Mutating a nanobody against a DUF4258 protein

The starting design is a 116-residue nanobody that sits with all three CDRs and part of its framework against a DUF4258 domain-containing protein from a Chitinophagaceae bacterium. Every structure and outcome here is computed, and none is measured.

Target: MSSPNNKPDDFNRSATHIIYSKHAHCRMDCRYINEEEVKEILTNGKVNKSKIETDNRGTTFPVEGITQGHHLRIVFAPKGDDAVEVVTCIDLDRDWPCHCN

Starting nanobody: QVQLVESGGGLVRTGGSLRLSCAASGSSLSKYLVKWYRQAPGLQREWIATIPPGQPPTYASSVEGRFTGSRENEETVYLYLNNLEPEDTAVYYCEVTGGGSSRTYWGQGTQVTVSS

Predicted structure:
Amino acid sequence: MSSPNNKPDDFNRSATHIIYSKHAHCRMDCRYINEEEVKEILTNGKVNKSKIETDNRGTTFPVEGITQGHHLRIVFAPKGDDAVEVVTCIDLDRDWPCHCN
Amino acid sequence: QVQLVESGGGLVRTGGSLRLSCAASGSSLSKYLVKWYRQAPGLQREWIATIPPGQPPTYASSVEGRFTGSRENEETVYLYLNNLEPEDTAVYYCEVTGGGSSRTYWGQGTQVTVSS
């Protein structure tokens, strides 16, 4: 059972269904982030607890790690028992022009 | 579909140099992010270099300072291998990412063999 005094600070990292929003695909394209990298971060990345956000739509978990020479932050939102949604993807080392609004 | 061809491998002695090429059949690579990997027999594939469009390359620590990625034209991405050692012996692959779908494509590889 979760503690009554704490926000969630992790989520199901073993989810087998990854949902990519239209905005996530756009960011992956302009930032050259592929699905294999997203899966690696989901499994092996470290949650940045200071950037966990909760609103009326739910909680998002930013997960950070290095994969294939990329230093990335992938923001996941849990969606039911065995699925997560990718909300956005950030390259922590490089600036990329993106127009995904 | 993008068809990739790696070339430029061969047999060299320790301390030698080679230039590998990654080219796409019928397409330019100017808008693609290119990565280089290598795989020695019985080992897992190892990432060694990333050569993004319009930004500096990055390298695995095992090859940094010895290997240099270069975009000298729009059709071909190069990897210069200097000060080769026997542990650099592997099949070298390029991978490209882009084309508006985050899809990746791989070549068939080019063999590099470094003798003592």

Numbering is sequential along each chain, not an antibody scheme. CDR1 lies against the target's Tyr32, CDR2 covers its Arg94 to Trp96 loop, and CDR3 reaches its helical Met28 and Asp29. The binder's Lys35 pairs with the target's Glu37, while framework residues Tyr37 and Trp47 meet the target's Gln68. Each variant is compared with the parent, meaning the best design so far.

The first variant changes Leu33 to Thr, Thr50 to Arg and Pro53 to Glu. Leu33 and Pro53 rest on the target's Tyr32, and Thr50 grazes its Gln68 and Arg94. Predicted affinity drops sharply, and no reliable pose emerges. Losing nonpolar cover on the tyrosine may contribute, but the mutations can't be separated.

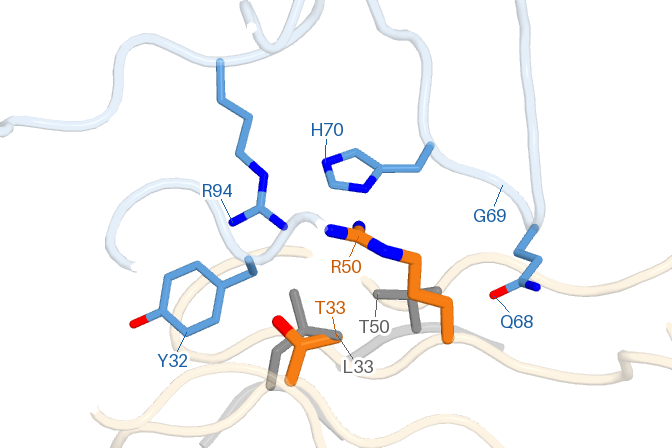
Thr50 to Arg and Leu33 to Thr near the target's Tyr32, Gln68 and Arg94, with old side chains gray, new ones orange and target residues blue. Only one of the repeated predictions is pictured each time, with dashes for its possible hydrogen bonds; the text follows the consensus of the predictions, so the two can differ.

Next is Gln55 to His in CDR2. The glutamine lies against the target's Arg94 and Trp96 and hydrogen bonds to its Asp95 backbone. Swapped into the parent, histidine leaves predicted binding about the same. It makes the same contacts, so it seems to be an even trade, and the parent stays.

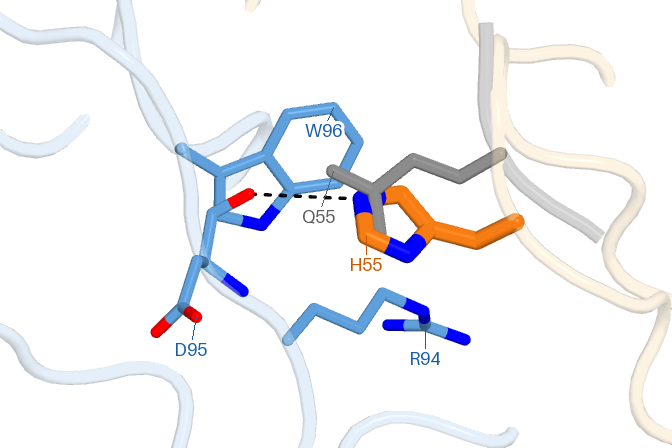
Gln55 to His beside the target's Arg94, Asp95 and Trp96.

Let's talk about Thr97 to Arg in CDR3, where threonine hardly reaches the target's Tyr32 and Asn34. It helps predicted binding greatly and is carried forward. Arginine hydrogen bonds to the target's Tyr32 backbone, packs against Asn34 and takes over the Glu37 salt bridge from the binder's Lys35. The binder's Gly100 also gains backbone hydrogen bonds. A long, positive side chain probably suits this acidic edge.

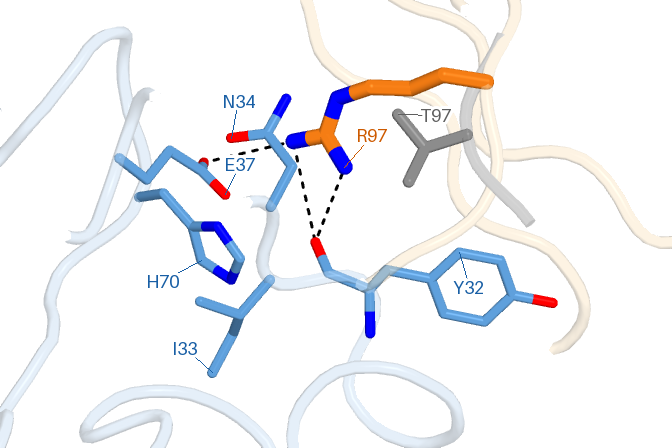
Thr97 to Arg with the target's Tyr32, Asn34 and Glu37.

Now take Leu33 to Met, Gln55 to Tyr, Thr58 to Ser and Arg103 to Pro. The first two cover the target's Tyr32 and its Arg94 loop respectively, Thr58 hydrogen bonds to that arginine, and Arg103 has no lasting contact. In silico, affinity improves, making this the parent. Met33 and Tyr55 keep their predecessors' contacts and Ser58 loses its bond. The binder's Lys35 regains the target's Glu37, and Thr50 bonds to the target's Gln68 backbone. An aromatic ring plausibly packs well against arginine and tryptophan, though no mutation earns the credit alone.

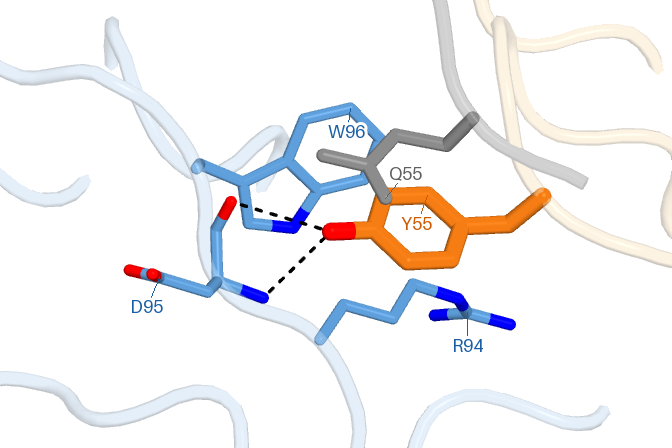
Gln55 to Tyr against the target's Arg94, Asp95 and Trp96.

Then come Pro53 to Arg, Ser58 to Ala and Gly100 to Arg. Pro53 touches the target's Tyr32 and Trp96, Ser58 skims its Gly69 and Arg94, and Gly100 bonds backbone to backbone with its Met28 and Ile33. Introduced together, they are a large predicted setback. Arg53 largely leaves the aromatics, Ala58 rests on the target's Gly69, and Arg100 reaches its His25 and Asp29. The binder's Arg97 loses its salt bridge, so CDR3 may be displaced.

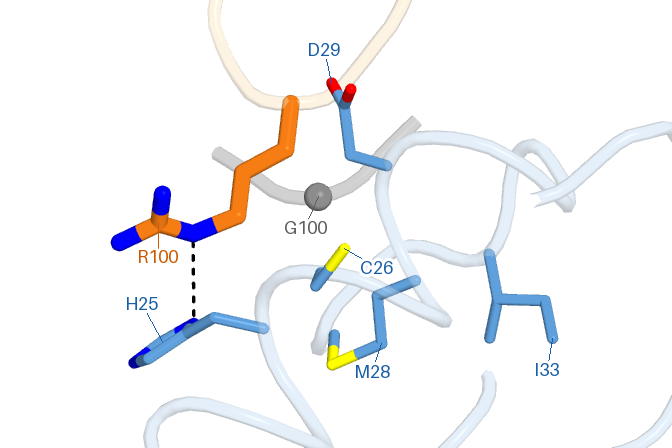
Gly100 to Arg near the target's His25, Met28, Asp29 and Ile33.

Another variant combines Lys31 to Pro, Thr50 to Ile, Tyr55 to Arg and Gly99 to Glu. The first three hydrogen bond to the target's Tyr32, Gln68 and Asp95 respectively, and Gly99 lies loosely by its Asp29. This variant is predicted to bind far worse, with no dependable pose. Arg55 could be repelled by the target's Arg94, and Glu99 by its Asp29, but that is guesswork.

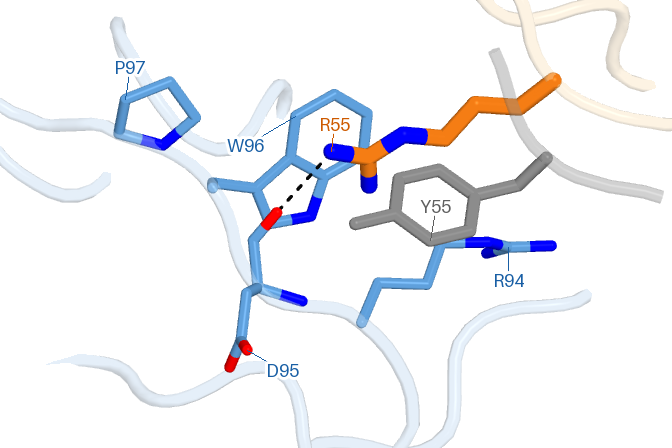
Tyr55 to Arg by the target's Arg94, Asp95 and Trp96.

Consider Thr50 to Arg, Arg97 to Lys and Gly99 to Ser. Thr50 holds the target's Gln68 backbone, Arg97 engages its Tyr32, Asn34 and Glu37, and Gly99 makes only glancing contact. Predicted affinity falls steeply. Arg50 pairs with the target's Glu37 but sits near its positive Arg94, and Ser99 touches its Tyr32. Lys97 keeps almost none of arginine's contacts, suggesting that charge alone isn't enough there.

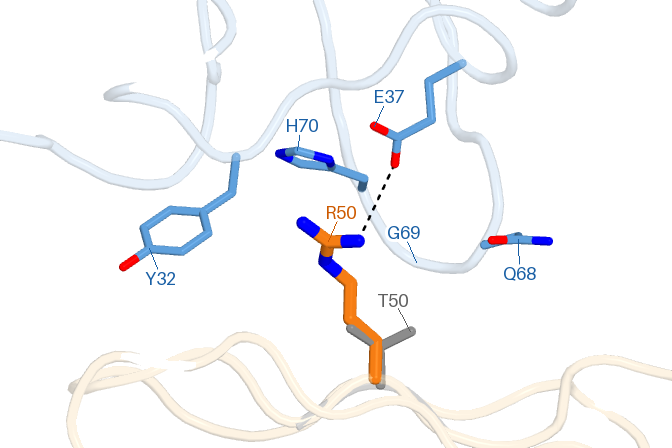
Thr50 to Arg among the target's Glu37, Gln68 and His70.

Next are Tyr55 to Pro, Ser58 to Thr, Arg97 to Thr and Gly98 to Ser. Tyr55 and Arg97 hold the target's Trp96 and Asn34 regions, while the other two touch only lightly. Placed in the parent, the set impairs predicted binding. Thr58 bonds to the target's Gln68 backbone, but Pro55 loses the bond to its Asp95, and Thr97, like Ser98, merely brushes its Tyr32. Undoing the earlier arginine gain probably contributes.

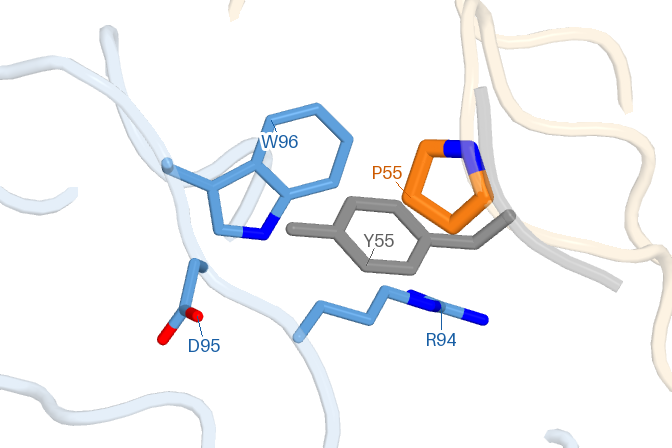
Tyr55 to Pro beside the target's Arg94, Asp95 and Trp96.

What about Thr50 to Ser alone, where threonine hydrogen bonds to the target's Gln68 backbone? It hurts predicted binding. Serine keeps the bond, but the binder's Tyr37 stops packing against Gln68 and Arg97 shifts toward the target's Asp29. Threonine's methyl group may help keep this area seated.

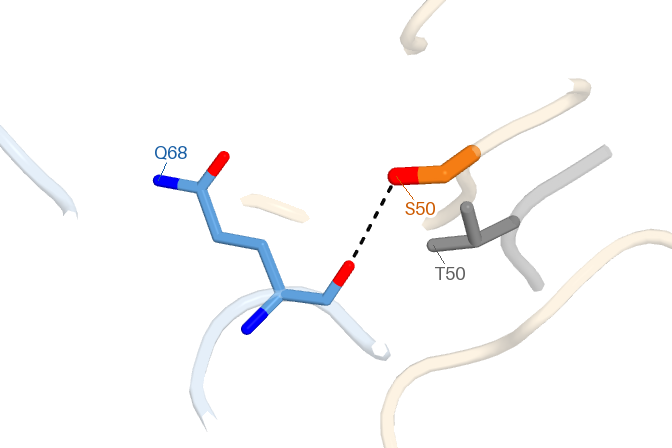
Thr50 to Ser next to the target's Gln68.

Now take Lys31 to Asn, Gly98 to Ser and Thr104 to Ser. Lys31 bonds through its backbone to the target's Tyr32, Gly98 grazes that residue, and Thr104 has no stable contact. Computed affinity improves, and all three are carried forward. Their own contacts hardly change, but the binder's Ser58, Gly100 and Ser101 gain hydrogen bonds to the backbone of the target's Gly69, Asp29 and His25 respectively. Arg97 loses its salt bridge and hydrogen bond but stays against the target's Asn34. The benefit may come from the loops settling differently.

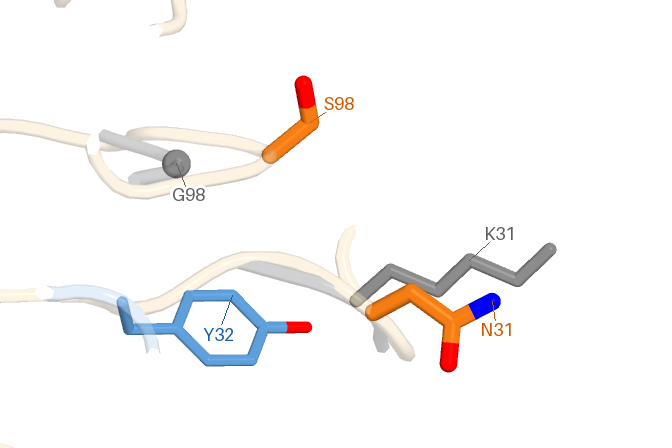
Lys31 to Asn and Gly98 to Ser around the target's Tyr32.

The next variant has the binder's Tyr32 to Val, Tyr55 to Asp and Gly99 to Lys. Only Tyr55, on the target's Arg94 and Trp96, has substantial contact. Introduced into this binder, the trio is a major predicted setback, and no convincing pose is found. Losing the ring at 55 is one possible cause.

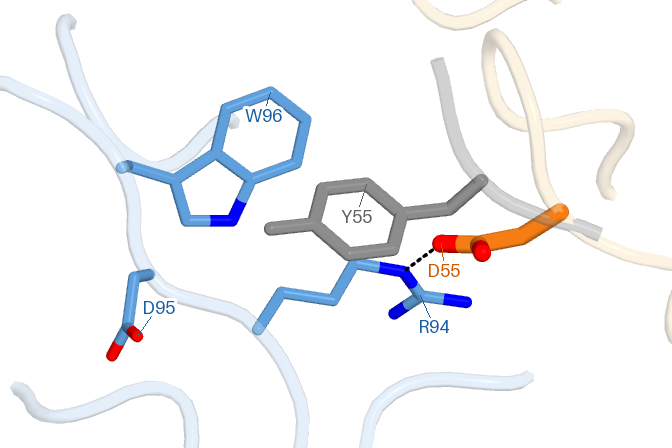
Tyr55 to Asp near the target's Arg94, Asp95 and Trp96.

Met33 to Leu and Tyr55 to Gln restore starting residues over the target's Tyr32 and Trp96, here alongside Gly100 to Arg, whose backbone holds the target's Met28 and Asp29. The variant is predicted to bind much worse. Leu33 and Gln55 keep the contacts. Arg100 forms a salt bridge with Asp29, but the backbone pairing goes, as do the binder's Ser101 hydrogen bonds. Close backbone approach may matter more than an added charge pair.

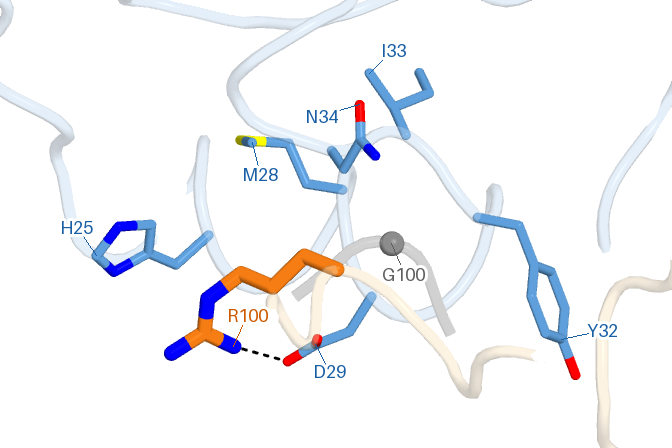
Gly100 to Arg by the target's His25, Met28 and Asp29.

Then come Asn31 to Tyr, Tyr55 to Gln, Arg97 to Val and Gly100 to Arg, at positions touching the target's Tyr32, Trp96, Asn34 and Asp29 respectively. Predicted affinity goes far down. The pose is too uncertain to read, so the contacts offer no explanation.

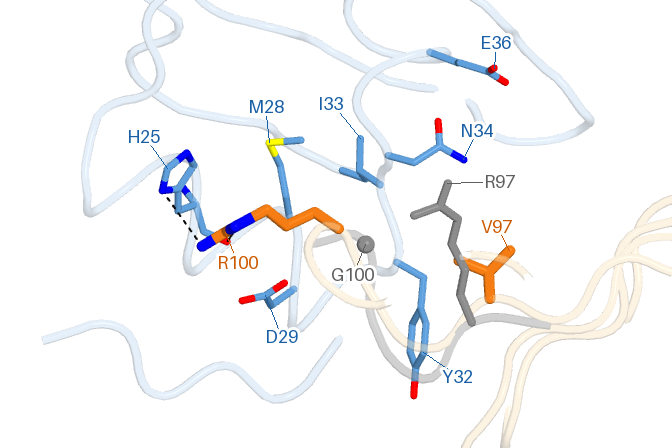
Gly100 to Arg and Arg97 to Val near the target's Met28, Asp29 and Asn34.

Another set is the binder's Tyr32 to Gln, Lys35 to Arg, Ser58 to Ala and Gly100 to Leu. The tyrosine is peripheral, Lys35 holds the target's Glu37 and Gln68, Ser58 bonds to its Gly69, and Gly100 pairs with its backbone. Swapped in, these badly impair predicted binding. Arg35 keeps lysine's partners, while Ala58 loses its hydrogen bond. Leu100 packs against the target's Tyr20, His25, Met28 and Glu35 but gives up the backbone pairing, again suggesting that bulk here is costly.

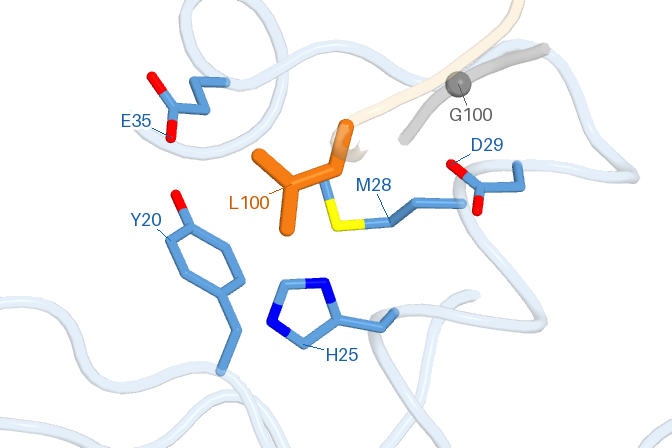
Gly100 to Leu among the target's Tyr20, His25, Met28 and Glu35, with the old binder laid onto the new pose.

Let's look at Ser98 to Gln, where serine just brushes the target's Tyr32. Predicted binding is essentially unchanged, and the parent stays. Glutamine also makes only slight contact, so this position probably has room to spare.

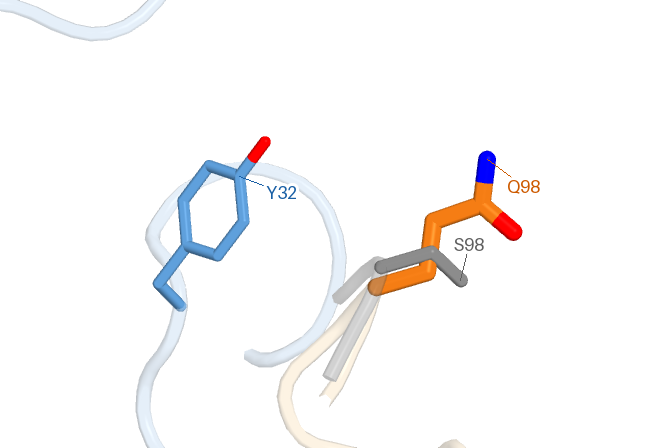
Ser98 to Gln near the target's Tyr32.

Tyr55 to Gly removes the side chain lying on the target's Arg94 and Trp96. In silico, affinity declines sharply. Glycine makes no lasting contact, and the binder's Pro52 also loses Trp96. With only one mutation involved, this is good evidence that the loop needs covering.

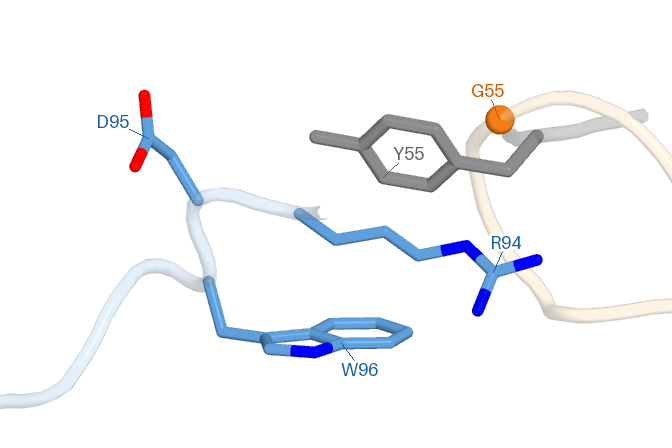
Tyr55 to Gly beside the target's Arg94, Asp95 and Trp96.

Pro52 to Asp alters another residue packed against the target's Arg94 and Trp96. Introduced alone, it is a large predicted setback. Aspartate forms a salt bridge with Arg94, hydrogen bonds to the target's His70 and still touches Trp96, so the contacts don't explain the loss. Burying a charge or losing proline's rigidity may be the cost.

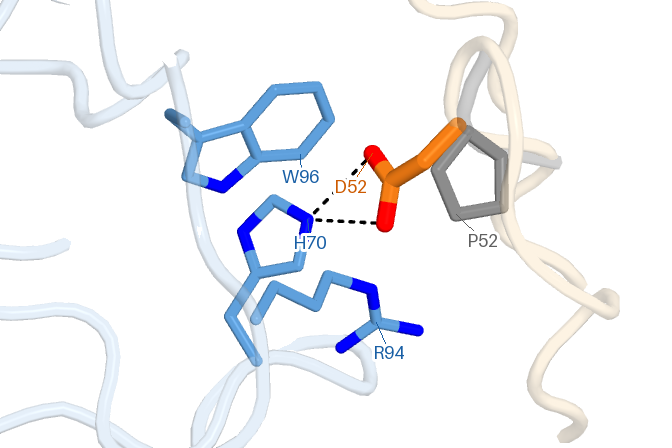
Pro52 to Asp among the target's His70, Arg94 and Trp96.

Now take the binder's Tyr32 to Met, Arg97 to His and Ser98 to Gly. Arg97 leans on the target's Asn34, and the others skim its Tyr32. The variant is predicted to bind worse. His97 still meets Asn34, but the binder's Gly100 trades its backbone bonds to the target's Met28 and Asp29 for Ile33, and Ser101 loses its bond to the target's His25. A shifted CDR3 may be responsible.

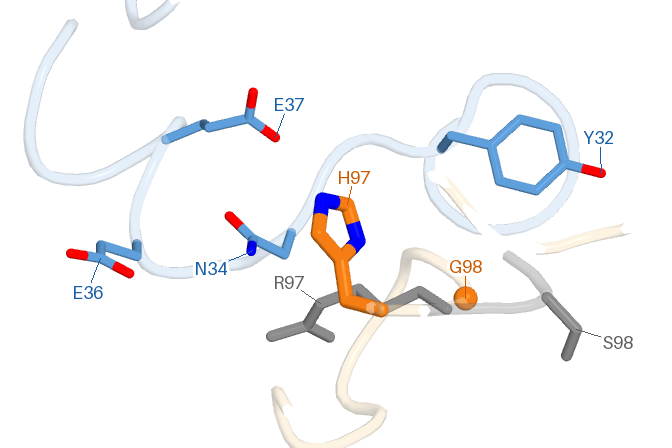
Arg97 to His and Ser98 to Gly near the target's Tyr32, Asn34 and Glu37.

The best design is therefore the variant that added Asn31, Ser98 and Ser104 to the earlier Arg97, Met33, Tyr55, Ser58 and Pro103. It is predicted to bind far better than the start, with a confidently modelled interface.

Final nanobody: QVQLVESGGGLVRTGGSLRLSCAASGSSLSNYMVKWYRQAPGLQREWIATIPPGYPPSYASSVEGRFTGSRENEETVYLYLNNLEPEDTAVYYCEVRSGGSSPSYWGQGTQVTVSS

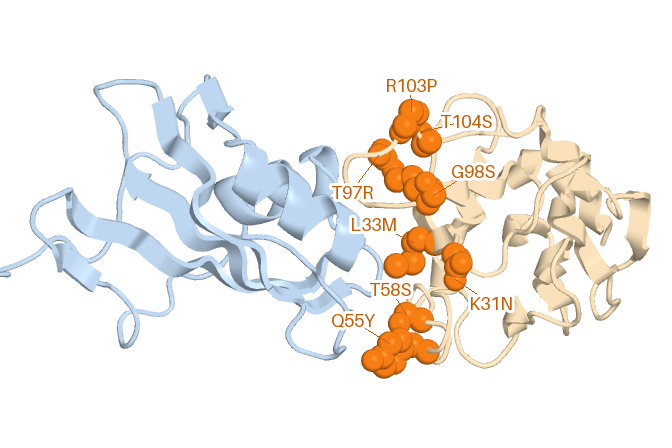
The final complex, with the target pale blue, the binder pale orange and side chains that differ from the start as orange spheres.

Against this target, the predictions favor a substantial side chain at binder position 55, such as tyrosine, with proline at 52 to cover the target's Arg94 and Trp96. The best design also covers the target's Tyr32 with nonpolar Met33 and Pro53, and surrounds its Gln68 with Lys35, Tyr37, Trp47 and Thr50, where threonine beats serine. In CDR3 they favor arginine at 97 beside the target's Asn34, although its salt bridge appears dispensable. Glycine at 100, followed by serines, lets the loop hydrogen bond along the target's His25 to Asp29 stretch.

The predictions argue against glycine at 55, aspartate at 52 and, less firmly because they were only tried in combinations, bulky residues at 100. A new salt bridge is not enough reason to keep a mutation, since several variants gain one and still lose predicted affinity.